The target is elongation factor 1-beta from Thermococcus kodakarensis.

Target sequence: MSDYNLVGVIKVMPTDPDVNLDELEEKLKAVIPEKYGLAKVEREPIAFGLVALKFYVLGRDEEGYSFDEVADIFRQVENVESAEVETVSRI

Starting antibody Fv, numbered sequentially along each chain: VH: EVQLVESGGGLVQPGGSLRLSCATSGFSLGDYRMSWVRQAPGKGLVWIGEVIDSLDIINYTPSLKDQFTISRDNAKNTLYLQMNSLRAEDTAVYYCTRTTIPVIGTEEEYEIYWGQGTLVTVSS VL: DIQMTQSPSSLSASVGDRVTITCRASQDIRDYLNWYQQKPGKAPKLLIYYADNLESGVPSRFSGSGSGTDFTFTISSLQPEDIATYYCQQVYSNAKTFGQGTKLEIK

This is the structural model for those sequences.
Amino acid sequence: MSDYNLVGVIKVMPTDPDVNLDELEEKLKAVIPEKYGLAKVEREPIAFGLVALKFYVLGRDEEGYSFDEVADIFRQVENVESAEVETVSRI
Amino acid sequence: EVQLVESGGGLVQPGGSLRLSCATSGFSLGDYRMSWVRQAPGKGLVWIGEVIDSLDIINYTPSLKDQFTISRDNAKNTLYLQMNSLRAEDTAVYYCTRTTIPVIGTEEEYEIYWGQGTLVTVSS
Amino acid sequence: DIQMTQSPSSLSASVGDRVTITCRASQDIRDYLNWYQQKPGKAPKLLIYYADNLESGVPSRFSGSGSGTDFTFTISSLQPEDIATYYCQQVYSNAKTFGQGTKLEIK
Repeated sequence: MSDYNLVGVIKVMPTDPDVNLDELEEKLKAVIPEKYGLAKVEREPIAFGLVALKFYVLGRDEEGYSFDEVADIFRQVENVESAEVETVSRI
Repeated sequence: EVQLVESGGGLVQPGGSLRLSCATSGFSLGDYRMSWVRQAPGKGLVWIGEVIDSLDIINYTPSLKDQFTISRDNAKNTLYLQMNSLRAEDTAVYYCTRTTIPVIGTEEEYEIYWGQGTLVTVSS
Repeated sequence: DIQMTQSPSSLSASVGDRVTITCRASQDIRDYLNWYQQKPGKAPKLLIYYADNLESGVPSRFSGSGSGTDFTFTISSLQPEDIATYYCQQVYSNAKTFGQGTKLEIK
């Protein structure tokens, strides 16, 4: 399980600029299923104070891993406007 | 414009240590996947390991993991290979590479740049 | 580790011949296999990535095919400048293993 070979970048848009990004980031980390890894989280300014969170989620190129599934889980978290898999790359 | 120049090779005694450098130019080192590959004289290519762009994920060939350490200094645009407990079988030309792997679902090409290599000779 | 076995280890062929080199992986690597050419005293050059994608600037006489565990590299009409050693490399796993190489000579 420690030999991940894929990274999926999941871009999360908060519902508004006043969302506490530290709290949102912690909530999202906590709901990532245990089999995935997390390499980093970046903050990307968008406009008018809105900042996206980009989660670099690690997975495997095999049955049982789906970055879309993680994005679906993220969409259920309070203060998430959207969560989409932006890119998938091999590592 | 992209350049990779290895240095630090030379003669070293068995059991010794050596640090190789890969000086890079024409790109921001921390944004790219960098690797080390070696080739003993008259022999095939052996992949040693890599550091994956801004993720700082480092992968090694498992049998070499305890002997080699890959690191980088982004401010100096330099990739390093620390080699320890060297043996005669570690005699090789050592190459650094820069790789760009296409994003899945795009029309990007796989790209790889190689340095010219630096020779390490492990001998009494 | 995923082991890559190339065959043959060496071969001799005439200019104009069709040349085939194979590479077998010890487990399923889908299509994540690259082919390299290395001429004496030079660094390797990528010819084909992900089994069958020809790198820009590589002559069309070079091609690749296969998926899973069995892969084929072909030169449709051998040219004198194709004298080299050819390597496959799996790029499926974290340890990106090379095959042992195939030395190609002109008769």

All structures and outcomes here come from computation, and none has been measured experimentally.

## Trial 1: CDR-H3 and CDR-L3

The starting design, the first reference, receives heavy-chain p.Ile104Val and light-chain p.Asn94Ser. Ile104 packs on target Val88 and Ser89 and forms a backbone-to-backbone hydrogen bond with Val88, while Asn94 bonds to the backbone of target Tyr4. The result is a large predicted loss. No reliable pose emerges, so neither shortened side chain can be singled out.

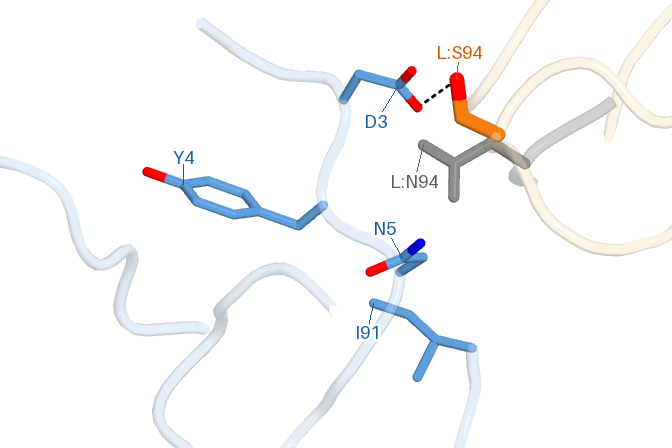
Light-chain p.Asn94Ser near target Asp3, Tyr4, Asn5 and Ile91, with the old side chain gray, the new one orange and the target blue. Throughout, dashed lines are the polar contacts of just the one model drawn; a bond that most other predictions lack is treated as absent in the text.

## Trial 2: CDR-H3 and CDR-L2

Heavy-chain p.Val103Pro comes with light-chain p.Tyr50Phe. Val103 rests on target Thr87, and Tyr50 grazes target Arg90. The pair scores far above the reference and replaces it. Pro103 only brushes target Thr87, Val88 and Ser89, and Phe50 makes no lasting contact, so the contacts do not explain the gain. Proline may stiffen the loop beside Ile104, but neither substitution is isolated.

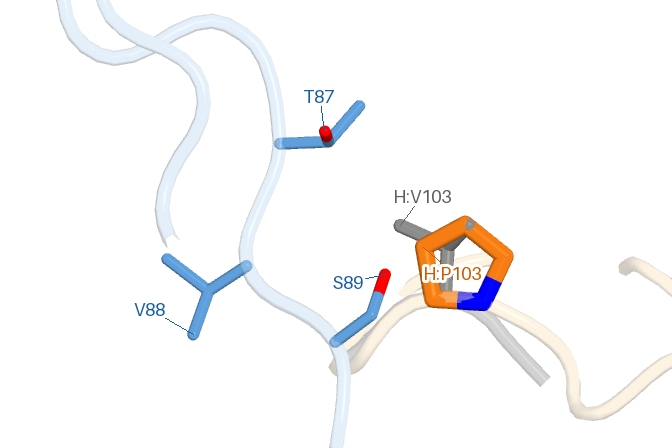
Heavy-chain p.Val103Pro beside target Thr87, Val88 and Ser89.

## Trial 3: CDR-H2 and CDR-L1

Heavy-chain p.Ile52Met and light-chain p.Tyr32Glu replace residues that pack on target Ile91 and Arg90, respectively. Predicted affinity is lower. Met52 keeps its packing and Glu32 adds a salt bridge to Arg90, but light-chain Tyr92 loses its backbone bond to that arginine. The charge pair may be a poor exchange for an aromatic ring, though methionine could also contribute.

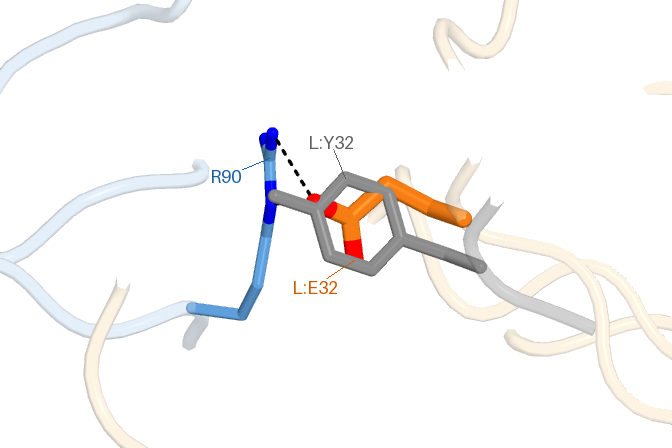
Light-chain p.Tyr32Glu with target Arg90.

## Trial 4: CDR-L3

Light-chain p.Tyr92Gly removes a ring that lies against target Arg90, at a position whose backbone also bonds to that residue. This brings a predicted gain and becomes the reference. The pose shifts: the Gly92 backbone bonds to target Asn5, and light-chain Arg30 gains packing and a hydrogen bond at target Asp61, while several hydrogen bonds elsewhere disappear. Removing bulk probably lets the light chain settle more favorably.

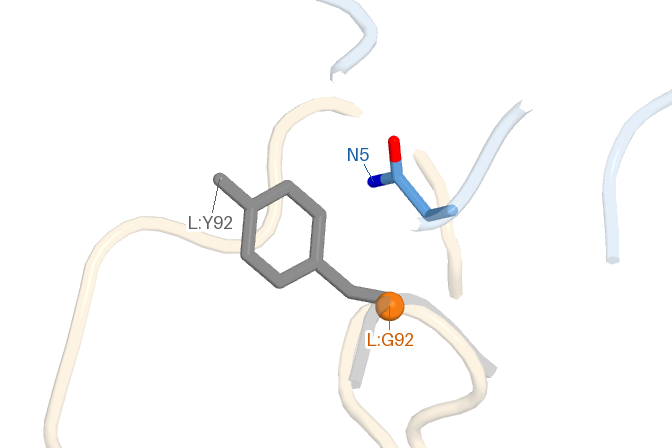
Light-chain p.Tyr92Gly near target Asn5, with the old binder laid onto the new pose.

## Trial 5: CDR-L1

Light-chain p.Arg30Asn replaces an arginine that packs on target Asp61, forms a salt bridge with it and bonds to its backbone. The variant scores level with the reference and is not kept. Asn30 retains the bond to the backbone, and light-chain Tyr32 gains one to the backbone of target Asn5. The salt bridge appears dispensable.

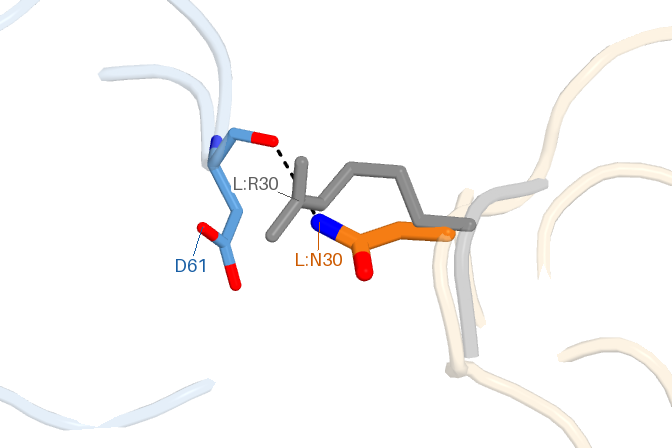
Light-chain p.Arg30Asn with target Asp61.

## Trial 6: CDR-H3 and CDR-L1

Heavy-chain p.Ile101Gln is paired with light-chain p.Arg30Lys. Ile101 is in faint contact with target Arg90, and Arg30 engages target Asp61 as before. The pair scores below the reference. In a shifted pose, Gln101 bonds to the Arg90 backbone. Lys30 keeps the salt bridge but loses the bond to Asp61's backbone and sits near Arg90. Repulsion between these positive charges may contribute, although the two substitutions cannot be separated.

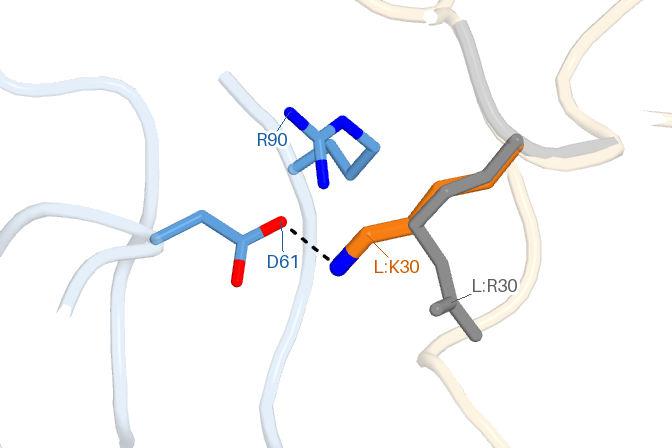
Light-chain p.Arg30Lys with target Asp61 and Arg90, the old binder laid onto the new pose.

## Trial 7: CDR-H2

Heavy-chain p.Ser54Glu alters a serine that bonds to target Lys40 through both backbone and side chain. Predicted affinity is essentially unchanged, so the reference stands. Glu54 keeps the backbone bond and packs on target Tyr56, without forming a salt bridge to the lysine. The new packing may simply offset the lost side-chain bond.

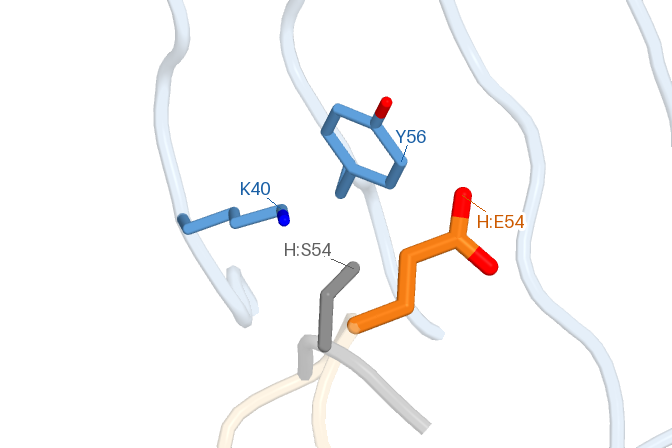
Heavy-chain p.Ser54Glu with target Lys40 and Tyr56.

## Trial 8: CDR-L1 and CDR-L2

The substitutions are light-chain p.Tyr32Asp/p.Phe50Tyr. In the current pose, Tyr32 packs on target Asn5, Asp61 and Arg90 and hydrogen-bonds to Asp61, while Phe50 lies against Arg90. A predicted loss follows. Tyr50 preserves its packing, but Asp32 offers only a salt bridge to Arg90, and light-chain Gly92 loses its bond to Asn5. A short acid probably cannot cover the surface the ring spans, though the restored hydroxyl at 50 may also matter.

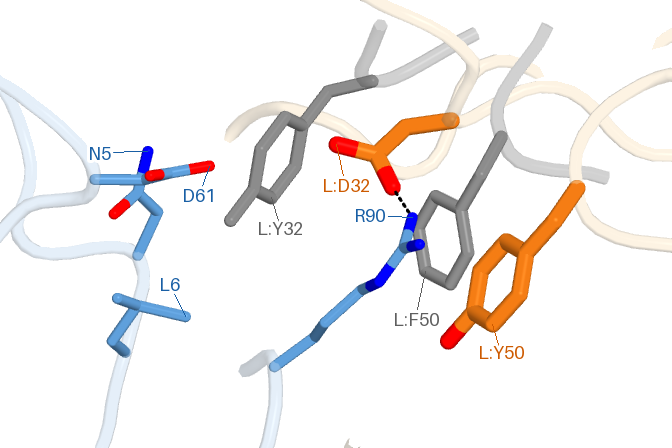
Light-chain p.Tyr32Asp/p.Phe50Tyr among target Asn5, Leu6, Asp61 and Arg90.

## Trial 9: CDR-H3

Heavy-chain p.Ile104Val is now tested alone, on the residue that packs against target Val88 and pairs with its backbone. Predicted affinity is much lower. Val104 keeps both interactions, and heavy-chain Ile57 loses its packing on target Leu58, which hardly explains so large a drop. Isoleucine's extra carbon may be needed for a snug fit, and its removal could account for trial 1.

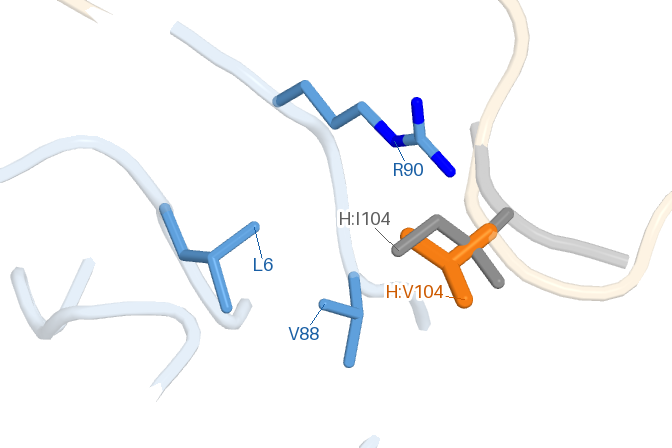
Heavy-chain p.Ile104Val with target Leu6, Val88 and Arg90.

## Trial 10: CDR-L3

Light-chain p.Asn94Ser is also tested alone. Asn94 now packs on target Asp3 and bonds to it through backbone and side chain. There is no appreciable predicted gain or loss, and the reference stays. Ser94 keeps the hydrogen bonds without the packing, suggesting that a small polar residue suffices.

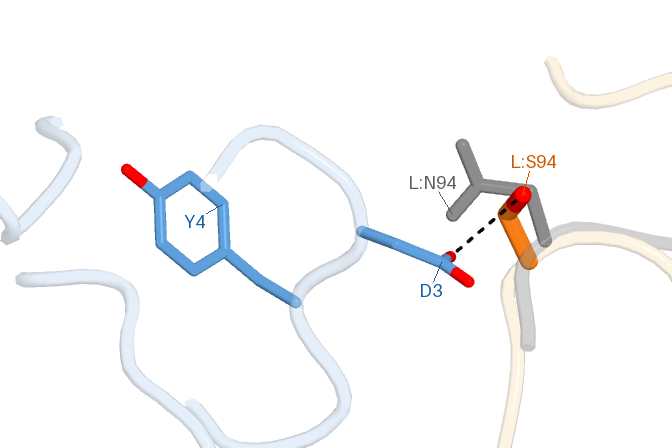
Light-chain p.Asn94Ser with target Asp3 and Tyr4.

## Trial 11: CDR-L1

Light-chain p.Tyr32Leu puts an aliphatic side chain in place of the ring that touches target Asn5, Asp61 and Arg90. It scores below the reference. Leu32 packs only on Arg90 and cannot hydrogen-bond to Asp61 through its side chain. This isolated change suggests that hydrophobicity is not enough, and that tyrosine's reach and hydroxyl are useful.

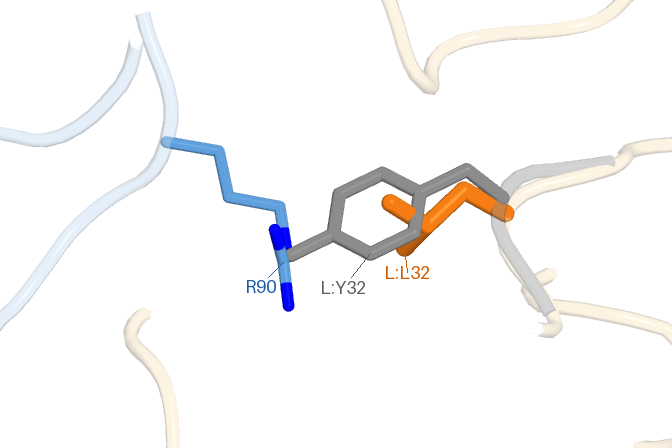
Light-chain p.Tyr32Leu with target Arg90, the old binder laid onto the new pose.

## Trial 12: CDR-H3

Heavy-chain p.Ile104Gln introduces a polar amide where isoleucine packs and pairs with target Val88. The predicted loss is large, and the complex cannot be placed with confidence. Together with the valine result, this suggests that the site demands both nonpolar character and the right shape.

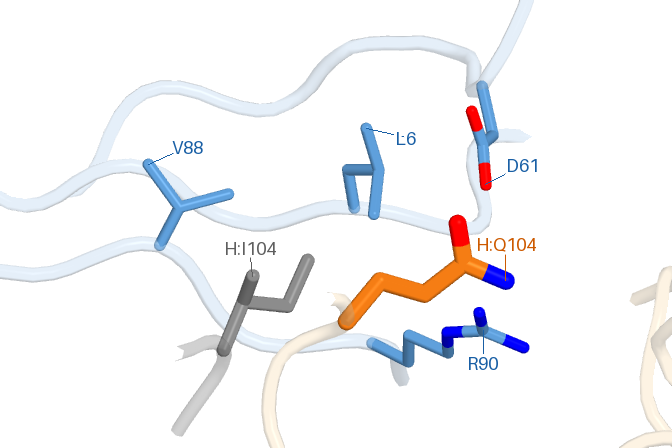
Heavy-chain p.Ile104Gln near target Leu6, Asp61, Val88 and Arg90, with the variant laid onto the earlier pose.

## Trial 13: CDR-H3 and CDR-L1

Heavy-chain p.Thr100Pro joins light-chain p.Arg30Asn. Thr100 has no stable target contact, and Arg30 holds target Asp61. Predicted affinity is higher, and both substitutions enter the reference. Asn30 bonds to the side chain and backbone of Asp61. Pro100 stays off the target, but heavy-chain Pro103 now packs on target Thr87 and heavy-chain Arg33 bonds to the backbone of target Ile91. Since Asn30 alone was neutral, the gain likely depends on proline shaping CDR-H3, alone or in concert with Asn30.

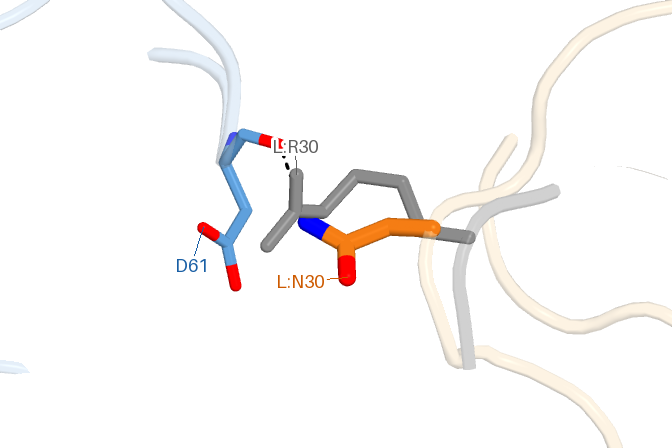
Light-chain p.Arg30Asn beside target Asp61.

## Trial 14: CDR-H3 and CDR-L3

Heavy-chain p.Ile104Lys accompanies light-chain p.Gly92Tyr. Ile104 pairs with target Val88 and packs on it and on Arg90, while the Gly92 backbone bonds to target Asn5 and Arg60. The variant scores far below the reference. The pose shifts, leaving Lys104 with a backbone bond to target Ser89 and returning Tyr92 to Arg90. Both changes plausibly hurt, since one puts charge in a nonpolar site and the other reverses an earlier gain.

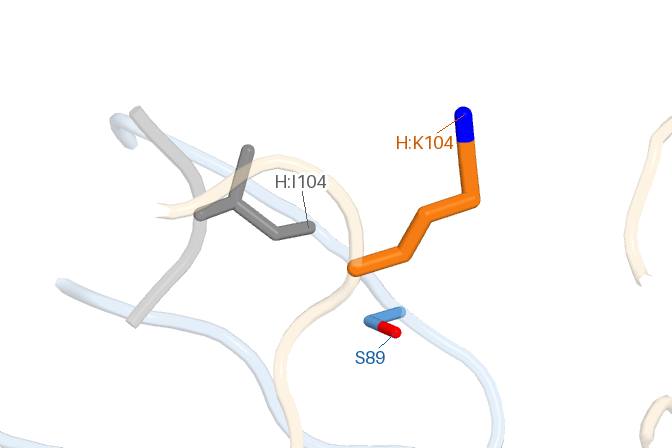
Heavy-chain p.Ile104Lys near target Ser89, with the old binder laid onto the new pose.

## Trial 15: CDR-L1 and CDR-L3

In light-chain p.Tyr32Gln/p.Ser93Arg, the outgoing tyrosine spans target Asn5, Asp61 and Arg90, and the serine just reaches target Asp3. Predicted affinity falls sharply. Gln32 packs only on Arg90, and light-chain Asp31 loses its salt bridge to that residue. Arg93 forms a salt bridge with Asp3 but approaches target Arg60. Lost ring contacts and charge repulsion may both contribute.

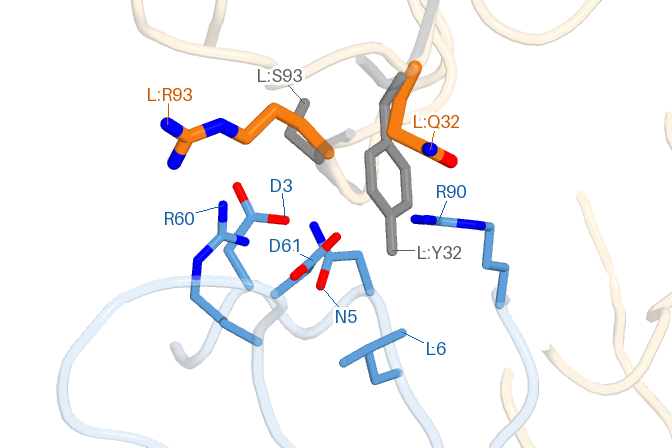
Light-chain p.Tyr32Gln/p.Ser93Arg among target Asp3, Asn5, Leu6, Arg60, Asp61 and Arg90.

## Trial 16: CDR-H2 and CDR-H3

Heavy-chain p.Ile52Tyr/p.Ile101Tyr changes a residue that packs on target Ile91 and another that skims target Ser89, Arg90 and Ile91. The pair scores about the same as the reference and is set aside. Both tyrosines pack on Ile91, and Tyr52 bonds to its backbone, while heavy-chain Leu55 loses target Val7. The target's C-terminal end seems to accommodate larger rings without net benefit.

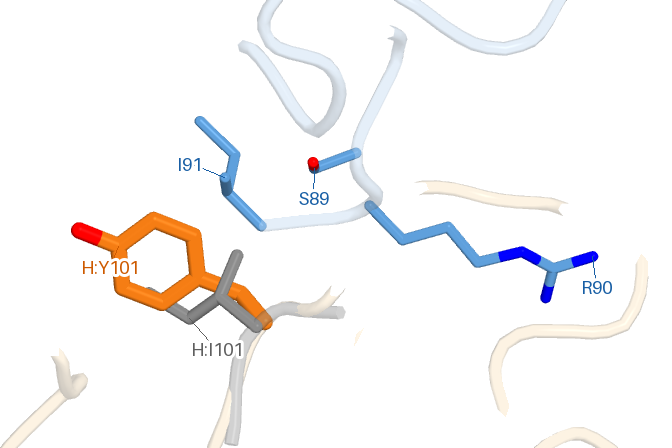
Heavy-chain p.Ile101Tyr with target Ser89, Arg90 and Ile91.

## Trial 17: CDR-H2

Heavy-chain p.Leu55Arg replaces a leucine lying on target Val7, Ala39 and Tyr56. A large predicted loss results, with no dependable pose. A long, charged side chain probably fits poorly on this hydrophobic strand surface, especially with target Lys40 nearby.

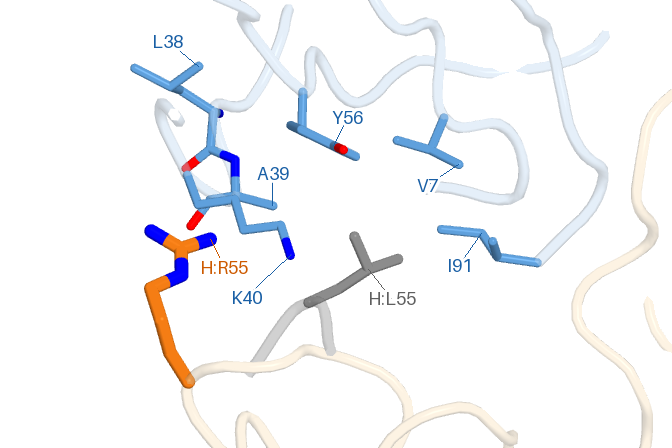
Heavy-chain p.Leu55Arg near target Val7, Leu38, Ala39, Lys40, Tyr56 and Ile91, with the variant laid onto the earlier pose.

## Trial 18: CDR-L1 and CDR-L3

Light-chain p.Tyr32Val/p.Val91Pro changes the tyrosine against target Asn5, Asp61 and Arg90, and a valine at the fringe of target Ile91. Predicted affinity is far lower. Val32 reaches only Arg90, and Pro91 remains peripheral. Light-chain Asn30 loses its bond to Asp61's backbone, and light-chain Asp31 its salt bridge to Arg90. Removing the ring may unsettle CDR-L1, though proline could also distort CDR-L3.

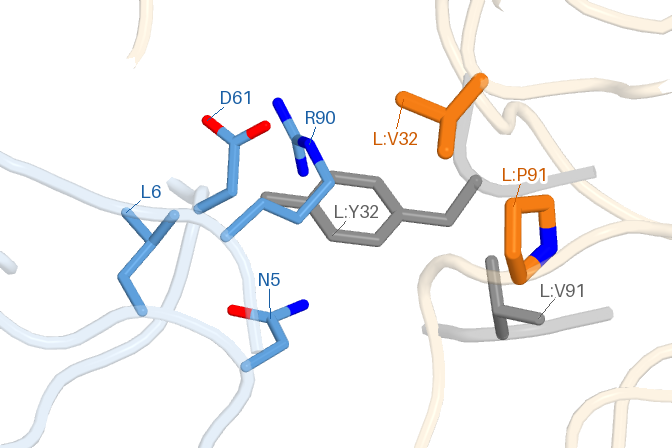
Light-chain p.Tyr32Val/p.Val91Pro with target Asn5, Leu6, Asp61 and Arg90.

## The resulting design

The best design is that of trial 13, carrying heavy-chain p.Thr100Pro/p.Val103Pro and light-chain p.Arg30Asn/p.Tyr50Phe/p.Tyr92Gly. It scores far above the start, and its interface is predicted with confidence.

Final sequence: VH: EVQLVESGGGLVQPGGSLRLSCATSGFSLGDYRMSWVRQAPGKGLVWIGEVIDSLDIINYTPSLKDQFTISRDNAKNTLYLQMNSLRAEDTAVYYCTRTPIPPIGTEEEYEIYWGQGTLVTVSS VL: DIQMTQSPSSLSASVGDRVTITCRASQDINDYLNWYQQKPGKAPKLLIYFADNLESGVPSRFSGSGSGTDFTFTISSLQPEDIATYYCQQVGSNAKTFGQGTKLEIK

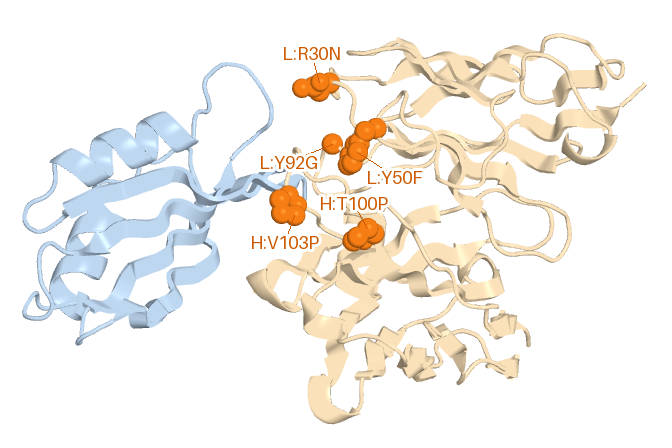
The final complex, with the target pale blue, the binder pale orange and side chains that differ from the start as orange spheres.

## What the target wants

The predictions favor isoleucine at heavy-chain 104, packing on target Val88 and Arg90 and pairing with the Val88 backbone. They also favor leucine at heavy-chain 55, on the hydrophobic patch of target Val7, Ala39 and Tyr56, and tyrosine at light-chain 32, spanning target Asn5, Asp61 and Arg90. Every variant that alters one of these positions scores lower.

Around them, glycine is preferred to tyrosine at light-chain 92, where the backbone bonds to target Asn5 and Arg60. Prolines at heavy-chain 100 and 103 and phenylalanine at light-chain 50 belong to favorable pairs, although none is tested alone. Light-chain 30 accepts a neutral hydrogen-bonding partner for target Asp61, and light-chain 94 and heavy-chain 54 tolerate the polar alternatives tried.

The predictions argue against shortening heavy-chain Ile104, putting polar or charged groups in the hydrophobic sites, and trading light-chain Tyr32 for a salt bridge. New positive charge close to target Arg60 or Arg90 is also suspect, though that evidence comes only from paired substitutions.